# Substitutions in a nanobody directed at a Pseudomonadota monooxygenase

A helical methionine anchored the modelled site on the target, a monooxygenase from Pseudomonadota. It belonged to a largely nonpolar patch of helix and strand residues, accompanied by lysines and acidic side chains. Every structure and binding outcome described here was predicted by computation, and none was measured.

Target sequence: MHILVINFTAETTPEQFDDLVKEDAPVFAAIEGLIHKNFIFNHEEKTYGGVYMFESKAAVKAYMAGDVFKSVVENPEWSDHLVRHYEVHSEASDIQNKIKQSKT

Starting nanobody: QLQLVETGGGLVKPGGSLRLSCVVSGFPLELYPMAWVRQAPGKELEWVSDILPLLDTIYYADSVKGRFTISTDNAKNTLYLQMSSLKPEDTAVYYCARVIINGDDINVYWGQGTQVTVSS

Predicted starting complex, target first:
Amino acid sequence: MHILVINFTAETTPEQFDDLVKEDAPVFAAIEGLIHKNFIFNHEEKTYGGVYMFESKAAVKAYMAGDVFKSVVENPEWSDHLVRHYEVHSEASDIQNKIKQSKT
Amino acid sequence: QLQLVETGGGLVKPGGSLRLSCVVSGFPLELYPMAWVRQAPGKELEWVSDILPLLDTIYYADSVKGRFTISTDNAKNTLYLQMSSLKPEDTAVYYCARVIINGDDINVYWGQGTQVTVSS
Repeated sequence: MHILVINFTAETTPEQFDDLVKEDAPVFAAIEGLIHKNFIFNHEEKTYGGVYMFESKAAVKAYMAGDVFKSVVENPEWSDHLVRHYEVHSEASDIQNKIKQSKT
Repeated sequence: QLQLVETGGGLVKPGGSLRLSCVVSGFPLELYPMAWVRQAPGKELEWVSDILPLLDTIYYADSVKGRFTISTDNAKNTLYLQMSSLKPEDTAVYYCARVIINGDDINVYWGQGTQVTVSS
């Protein structure tokens, strides 16, 4: 599994941001190899973005080649984009998840 | 304005080396798949190499593996192709390209190209 983190600055109200992410959320359901996206925000710092969990680094590459990614990075109303990527440590993550599941 | 400007072509003898450069503007090179594509006289376009700089994921065509190296300098927004052990078969116009994929459709945006001629 591979994680993509996108962060940017925007001038938006909380209501405008809420409307935007709810409108955009269905688009991400159709992205091949995307397991989950957390839409993230900090209104005080005016920083926004997403934490994306992909099945693989190849799936991240495919997303970054596509139109959805282009629209995020090249949005003229947004600035100061930071794009970072990480491998998931599968053994440690599996240990944590099995422990949590055993407690339910 | 999106621009891709290729330089560094020229005439070189077999076994020689050249470094092609592509200066891009209008988009952050690091975030997009970038490619070198070539067209020899009377031939179809050939995909030479590509890179997604942020992920450092690189592809080479079998015809150039071990002889060509793709790289970037993200601070200069510049893509490179280091060519060595050049052969007459490498004679072509070389294009720097940005790749956009929409479903099964592949859109390639490229500059005017730079001529590489390998001849004795």

Residues were numbered sequentially along each chain, without an antibody numbering scheme. In the starting model, the binder's CDR2 covered that methionine, Met64, while CDR1 met target Phe69 and Val73 and CDR3 lay along target Ala65, Asp67 and Lys70. Each design was made from, and compared with, the best nanobody so far, termed the incumbent.

## L54F, R98Q and I100V

Binder Leu54 packed against target Met64, Val83 and His85, Arg98 formed a salt bridge with target Glu74, and Ile100 touched target Lys70. Replacing all three was strongly disfavored by the calculation. No reliable complex emerged, and the effects of added bulk, lost charge and a shortened side chain could not be separated.

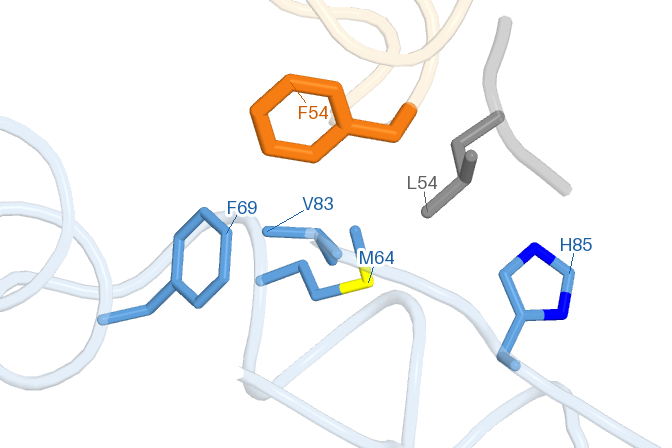
L54F beside target Met64, Phe69, Val83 and His85, with the old side chain in gray, the new one in orange and target residues in blue. Dashes in these pictures mark polar contacts in a single prediction; the description keeps to bonds found in a majority of the models.

## Y32Q

Tyr32 in CDR1 lay against target Phe69, Lys70 and Glu74 and hydrogen-bonded to the glutamate. The glutamine variant was a far poorer predicted binder and could not be placed with confidence. Glutamine can also form hydrogen bonds, so the ring's reach and packing surface probably mattered.

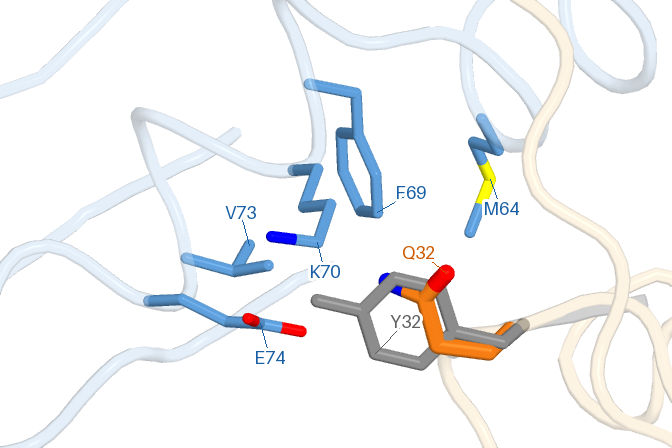
Y32Q with target Met64, Phe69, Lys70, Val73 and Glu74.

## P28N

Pro28 in CDR1 only grazed target Val73. Asparagine left predicted binding essentially unchanged and was not carried forward. It made no persistent contact, and binder Tyr32 lost its packing against target Phe69, suggesting that neither contact was decisive.

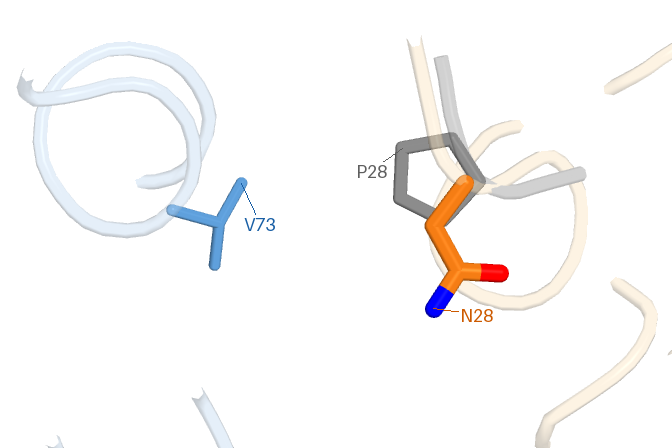
P28N near target Val73.

## L31I, L54Y and L55K

Binder Leu31 touched target Phe69, Val73 and Val83, while binder Leu54 and Leu55 shared target Met64 and His85. Together, these substitutions were expected to reduce affinity sharply. The model gave no dependable binding mode. Reshaping this leucine cluster and adding polar groups may have spoiled its fit, although no single substitution could be blamed.

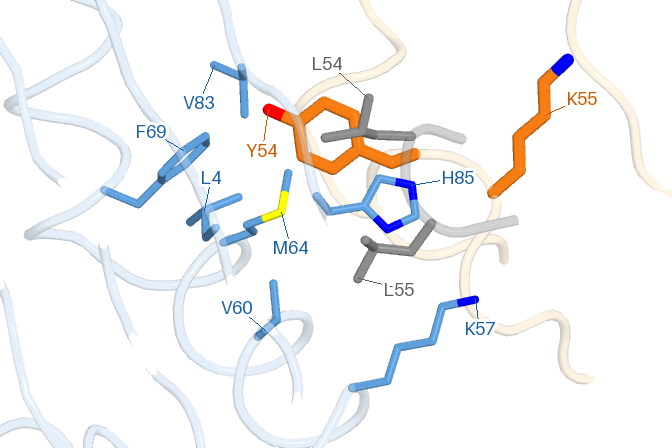
L55K and L54Y, overlaid on the earlier design's pose, with target residues including Lys57, Val60, Met64, Val83 and His85.

## L55Y

Leu55 in CDR2 sat among target Lys57, Val60, Lys61, Met64 and His85, with a backbone hydrogen bond to Lys57. With tyrosine there, the nanobody was predicted to bind much worse, and its placement became uncertain. The recess may have been unable to accommodate a ring extended by a polar hydroxyl.

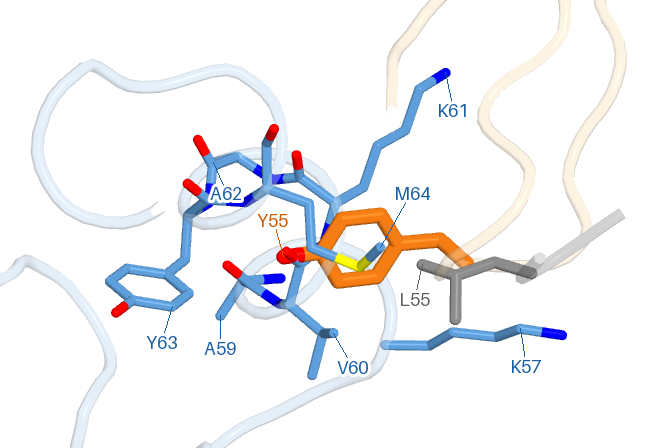
L55Y, overlaid on the earlier design's pose, with target residues including Lys57, Val60, Lys61 and Met64.

## L52E, L54F and I100A

Binder Leu52 rested on target Lys61 and Met64, Leu54 on target Met64, Val83 and His85, and Ile100 on target Lys70. The calculation heavily disfavored this design and yielded no trustworthy complex. A carboxylate beside the methionine was one plausible cause, as was L54F, which had appeared in an earlier disfavored combination.

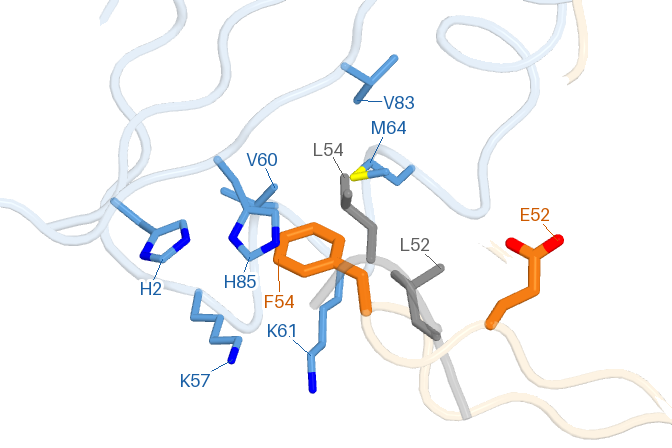
L54F and L52E with target residues including Lys61, Met64, Val83 and His85.

## P33W

Pro33 in CDR1 contacted only target Ala65. The tryptophan variant was a better predicted binder and became the incumbent. Trp33 kept that contact and hydrogen-bonded to the backbone of target Lys61, which also gained a hydrogen bond from binder Thr57. The indole offers a broad face and a donor that proline lacks. These apparently outweighed several losses, including the salt bridge from binder Asp50 to Lys61.

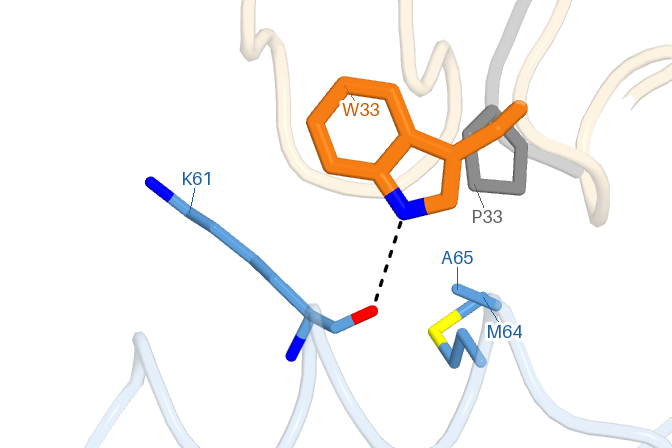
P33W with target Lys61, Met64 and Ala65.

## T57D

Thr57 in CDR2 now both touched and hydrogen-bonded to target Lys61. Aspartate was expected to reduce affinity. It formed a salt bridge with the lysine, and binder Leu55 regained a backbone hydrogen bond to target Lys57, but Trp33 lost its bond to the target backbone. The ion pair may not have repaid that loss and the cost of desolvating a carboxylate.

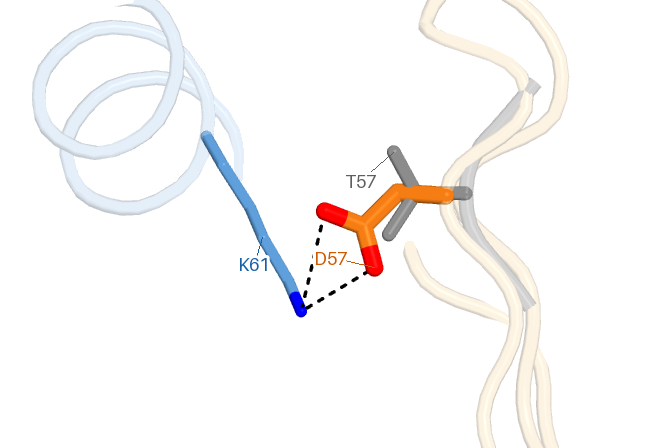
T57D beside target Lys61.

## I101A

Ile101 in CDR3 met target Ala65 through a hydrogen bond between the two backbones. The alanine design was predicted to bind worse. That bond persisted, so the contacts did not explain the result.

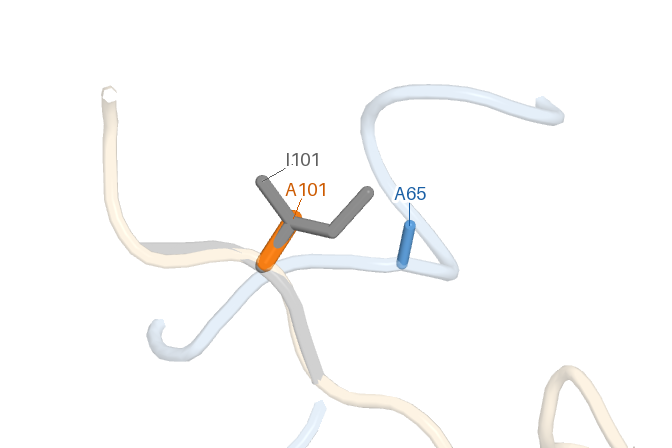
I101A beside target Ala65.

## Y32E, W33D and N102H

Binder Tyr32 engaged target Lys70, Val73 and Glu74, Trp33 engaged target Lys61 and Ala65, and Asn102 touched target Asp67. The triple variant was a much poorer predicted binder, with no credible docking arrangement. Exchanging adjacent aromatic rings for acids probably removed important packing, though N102H could also have contributed.

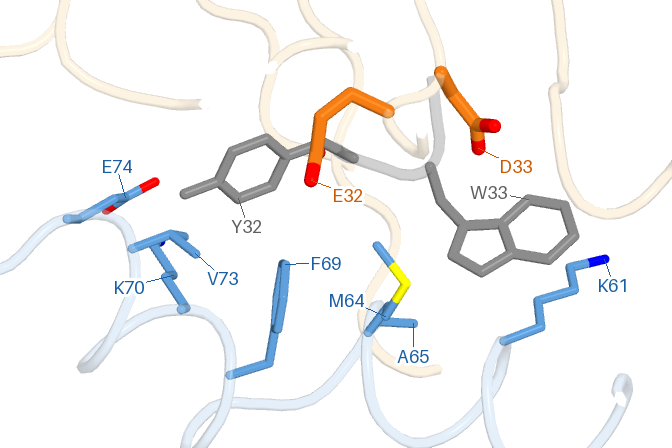
Y32E and W33D with target residues including Lys61, Ala65, Lys70, Val73 and Glu74.

## L54V, L55D and R98N

Binder Leu54 and Leu55 covered target Met64 and its neighbors, and Arg98 paired with target Glu74. A large loss of affinity was predicted for this combination, and no well-defined complex was obtained. Reduced nonpolar contact, an acid beside the methionine and removal of the salt bridge were all possible causes.

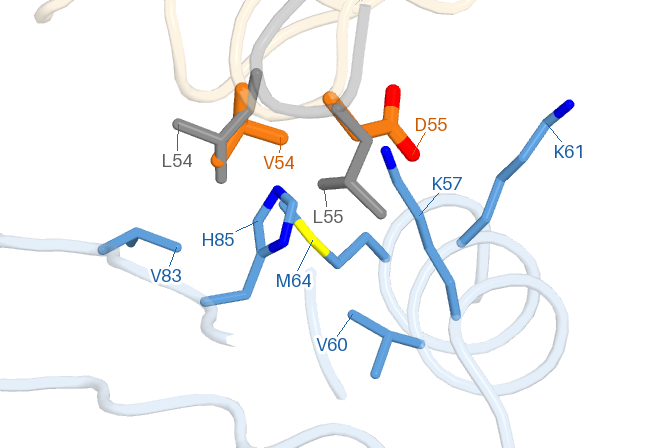
L55D and L54V with target Lys57, Val60, Lys61, Met64, Val83 and His85.

## T57S, I101A and N107R

Binder Thr57 hydrogen-bonded to target Lys61 and Ile101 to target Ala65, whereas Asn107 in CDR3 had no stable partner on the target. The calculation favored this design, which became the incumbent with all three substitutions.

Ser57 preserved the threonine's contacts, Ala101 bonded to the backbones of target Ala65 and Gly66, and Arg107 formed a salt bridge with target Asp67. Binder Asn102 gained a bond to the Asp67 backbone, and binder Pro28 and Tyr32 packed against target Val73 and Phe69, respectively. Because I101A alone had been disfavored, the new salt bridge was a plausible source of the gain, but its effect was not isolated.

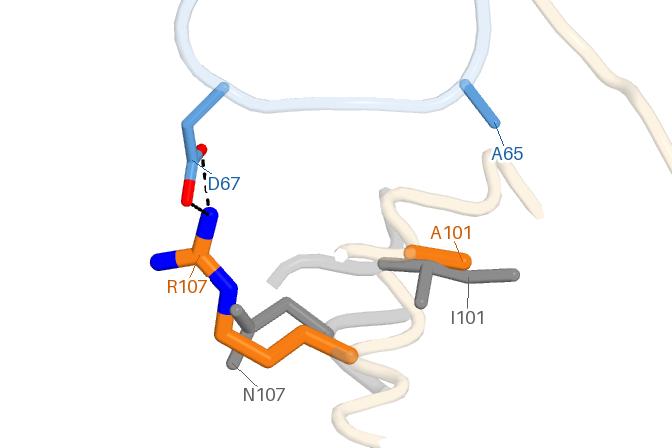
I101A and N107R with target Ala65 and Asp67.

## L55F

Binder Leu55 still occupied the recess formed by target Lys57, Val60, Lys61, Met64 and His85. Phenylalanine was expected to enhance affinity, and this design became the incumbent. The ring kept those contacts and reached target His2, although binder Leu54 lost its backbone hydrogen bond to His85. Phenylalanine probably filled the space better than leucine without the burden of tyrosine's hydroxyl, though tyrosine had been tried in a different background.

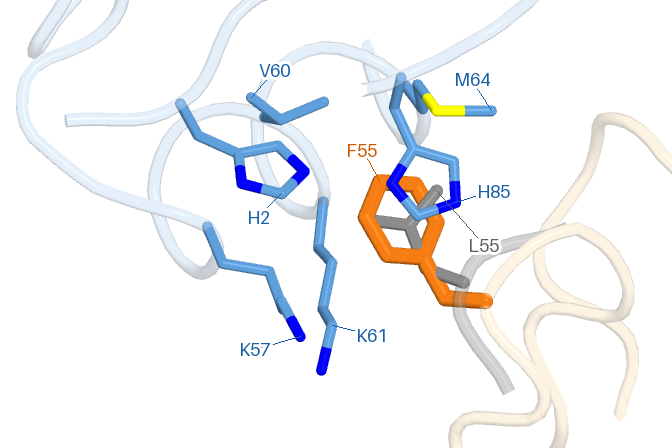
L55F with target His2, Lys57, Val60, Lys61, Met64 and His85.

## S57D

Binder Ser57 lay against target Lys61 and hydrogen-bonded to it. The aspartate variant was a poorer predicted binder, despite forming a salt bridge with that lysine. No other contact was lost this time, which strengthened the inference that a neutral hydroxyl suited the position better than a charge.

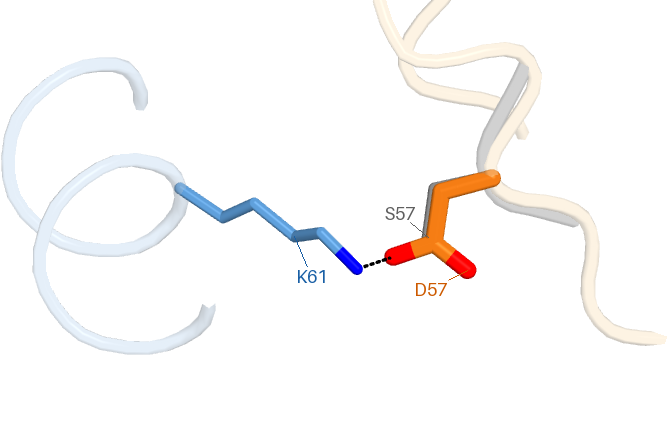
S57D beside target Lys61.

## F55W

Binder Phe55 spanned the recess from target Met64 to His2. With tryptophan, the design was predicted to bind far worse. The indole retained most contacts but lost His2, and binder Ser57 no longer packed against target Lys61. The wider ring system probably exceeded the available space and disturbed CDR2.

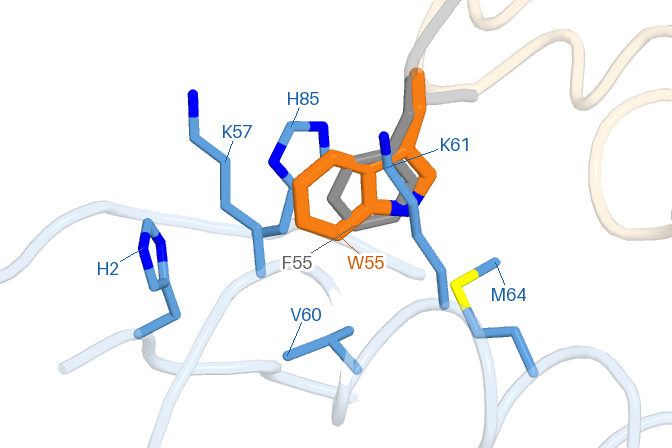
F55W with target His2, Lys57, Val60, Lys61, Met64 and His85.

## W33L

Binder Trp33 covered target Lys61 and Ala65 and hydrogen-bonded to the lysine's backbone. Leucine was strongly disfavored by the calculation. It merely brushed Ala65, and binder Leu52 lost contact with target Met64. As with proline, nonpolar character seemed a poor substitute for the indole's reach and hydrogen-bond donor.

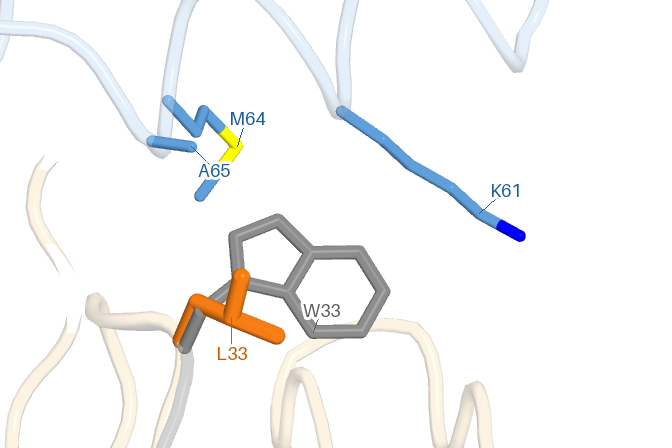
W33L with target Lys61, Met64 and Ala65.

## L54H

Leu54 in CDR2 packed against target Met64, Val83 and His85. Histidine was expected to reduce affinity. It stayed against Met64 and Val83 and hydrogen-bonded to the Val83 backbone, but lost His85. The new bond apparently did not compensate for placing a polar ring on a largely nonpolar surface.

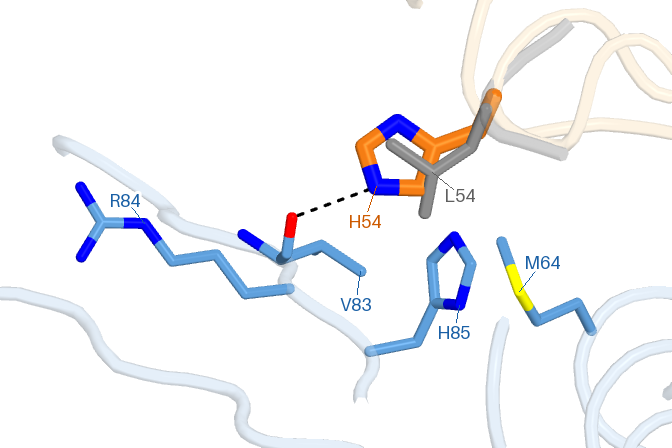
L54H with target Met64, Val83, Arg84 and His85.

## Y32D

Binder Tyr32 contacted target Phe69, Lys70, Val73 and Glu74, retaining its hydrogen bond to the glutamate. The aspartate design was predicted to bind worse. Asp32 kept only a salt bridge with Lys70, and binder Pro28 lost Val73, although binder Leu31 gained target Met64. As with glutamine, the missing aromatic surface was the likely cause.

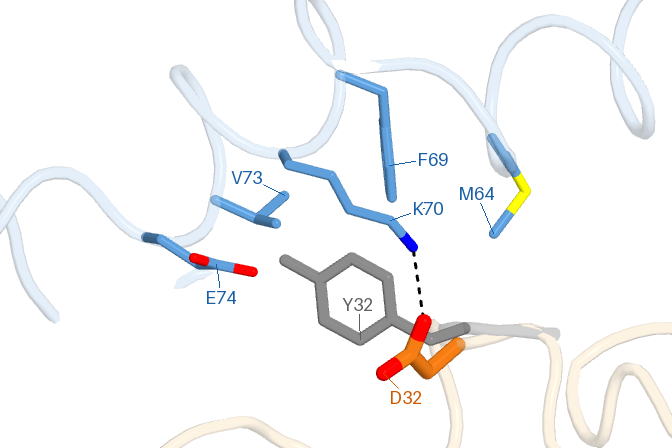
Y32D with target Met64, Phe69, Lys70, Val73 and Glu74.

## P33W, L55F, T57S, I101A and N107R together

The best design overall was the incumbent established by L55F, which carried these five substitutions. It was a far better predicted binder than the starting nanobody, and its interface was modelled with confidence.

Final nanobody: QLQLVETGGGLVKPGGSLRLSCVVSGFPLELYWMAWVRQAPGKELEWVSDILPLFDSIYYADSVKGRFTISTDNAKNTLYLQMSSLKPEDTAVYYCARVIANGDDIRVYWGQGTQVTVSS

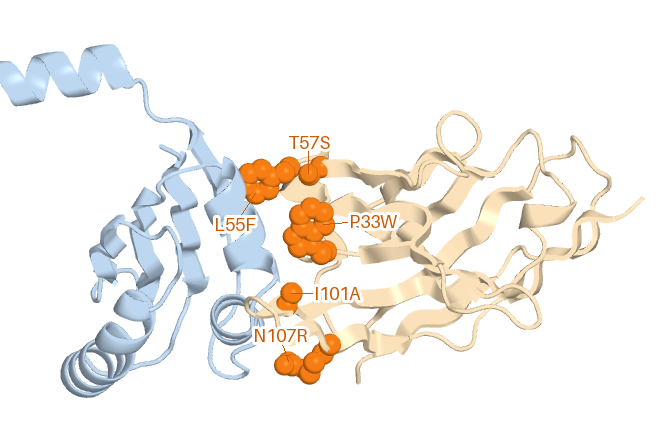
The whole final complex, with the target in pale blue, the binder in pale orange and side chains that differ from the start as orange spheres.

The predictions favored nonpolar coverage of target Met64 and its surroundings, supplied by binder Leu31, Leu52, Leu54 and Phe55, although the first two were varied only in combinations. Position 55 was selective, with phenylalanine preferred to leucine and both tyrosine and tryptophan strongly disfavored. In CDR1, the models favored aromatic residues that both packed and hydrogen-bonded, namely Tyr32 toward target Glu74 and Trp33 toward the backbone of target Lys61.

Around this core, the favored design placed a small hydroxyl side chain at position 57 and paired the CDR3 backbone with target Ala65 and Gly66. Binder Arg98 met target Glu74, and binder Asn102 and Arg107 met target Asp67, though none of these three was tested alone. The predictions argued against removing the CDR1 aromatic rings, putting polar groups at positions 54 and 55, or introducing aspartate at 32 or 57, even where it could pair with a target lysine.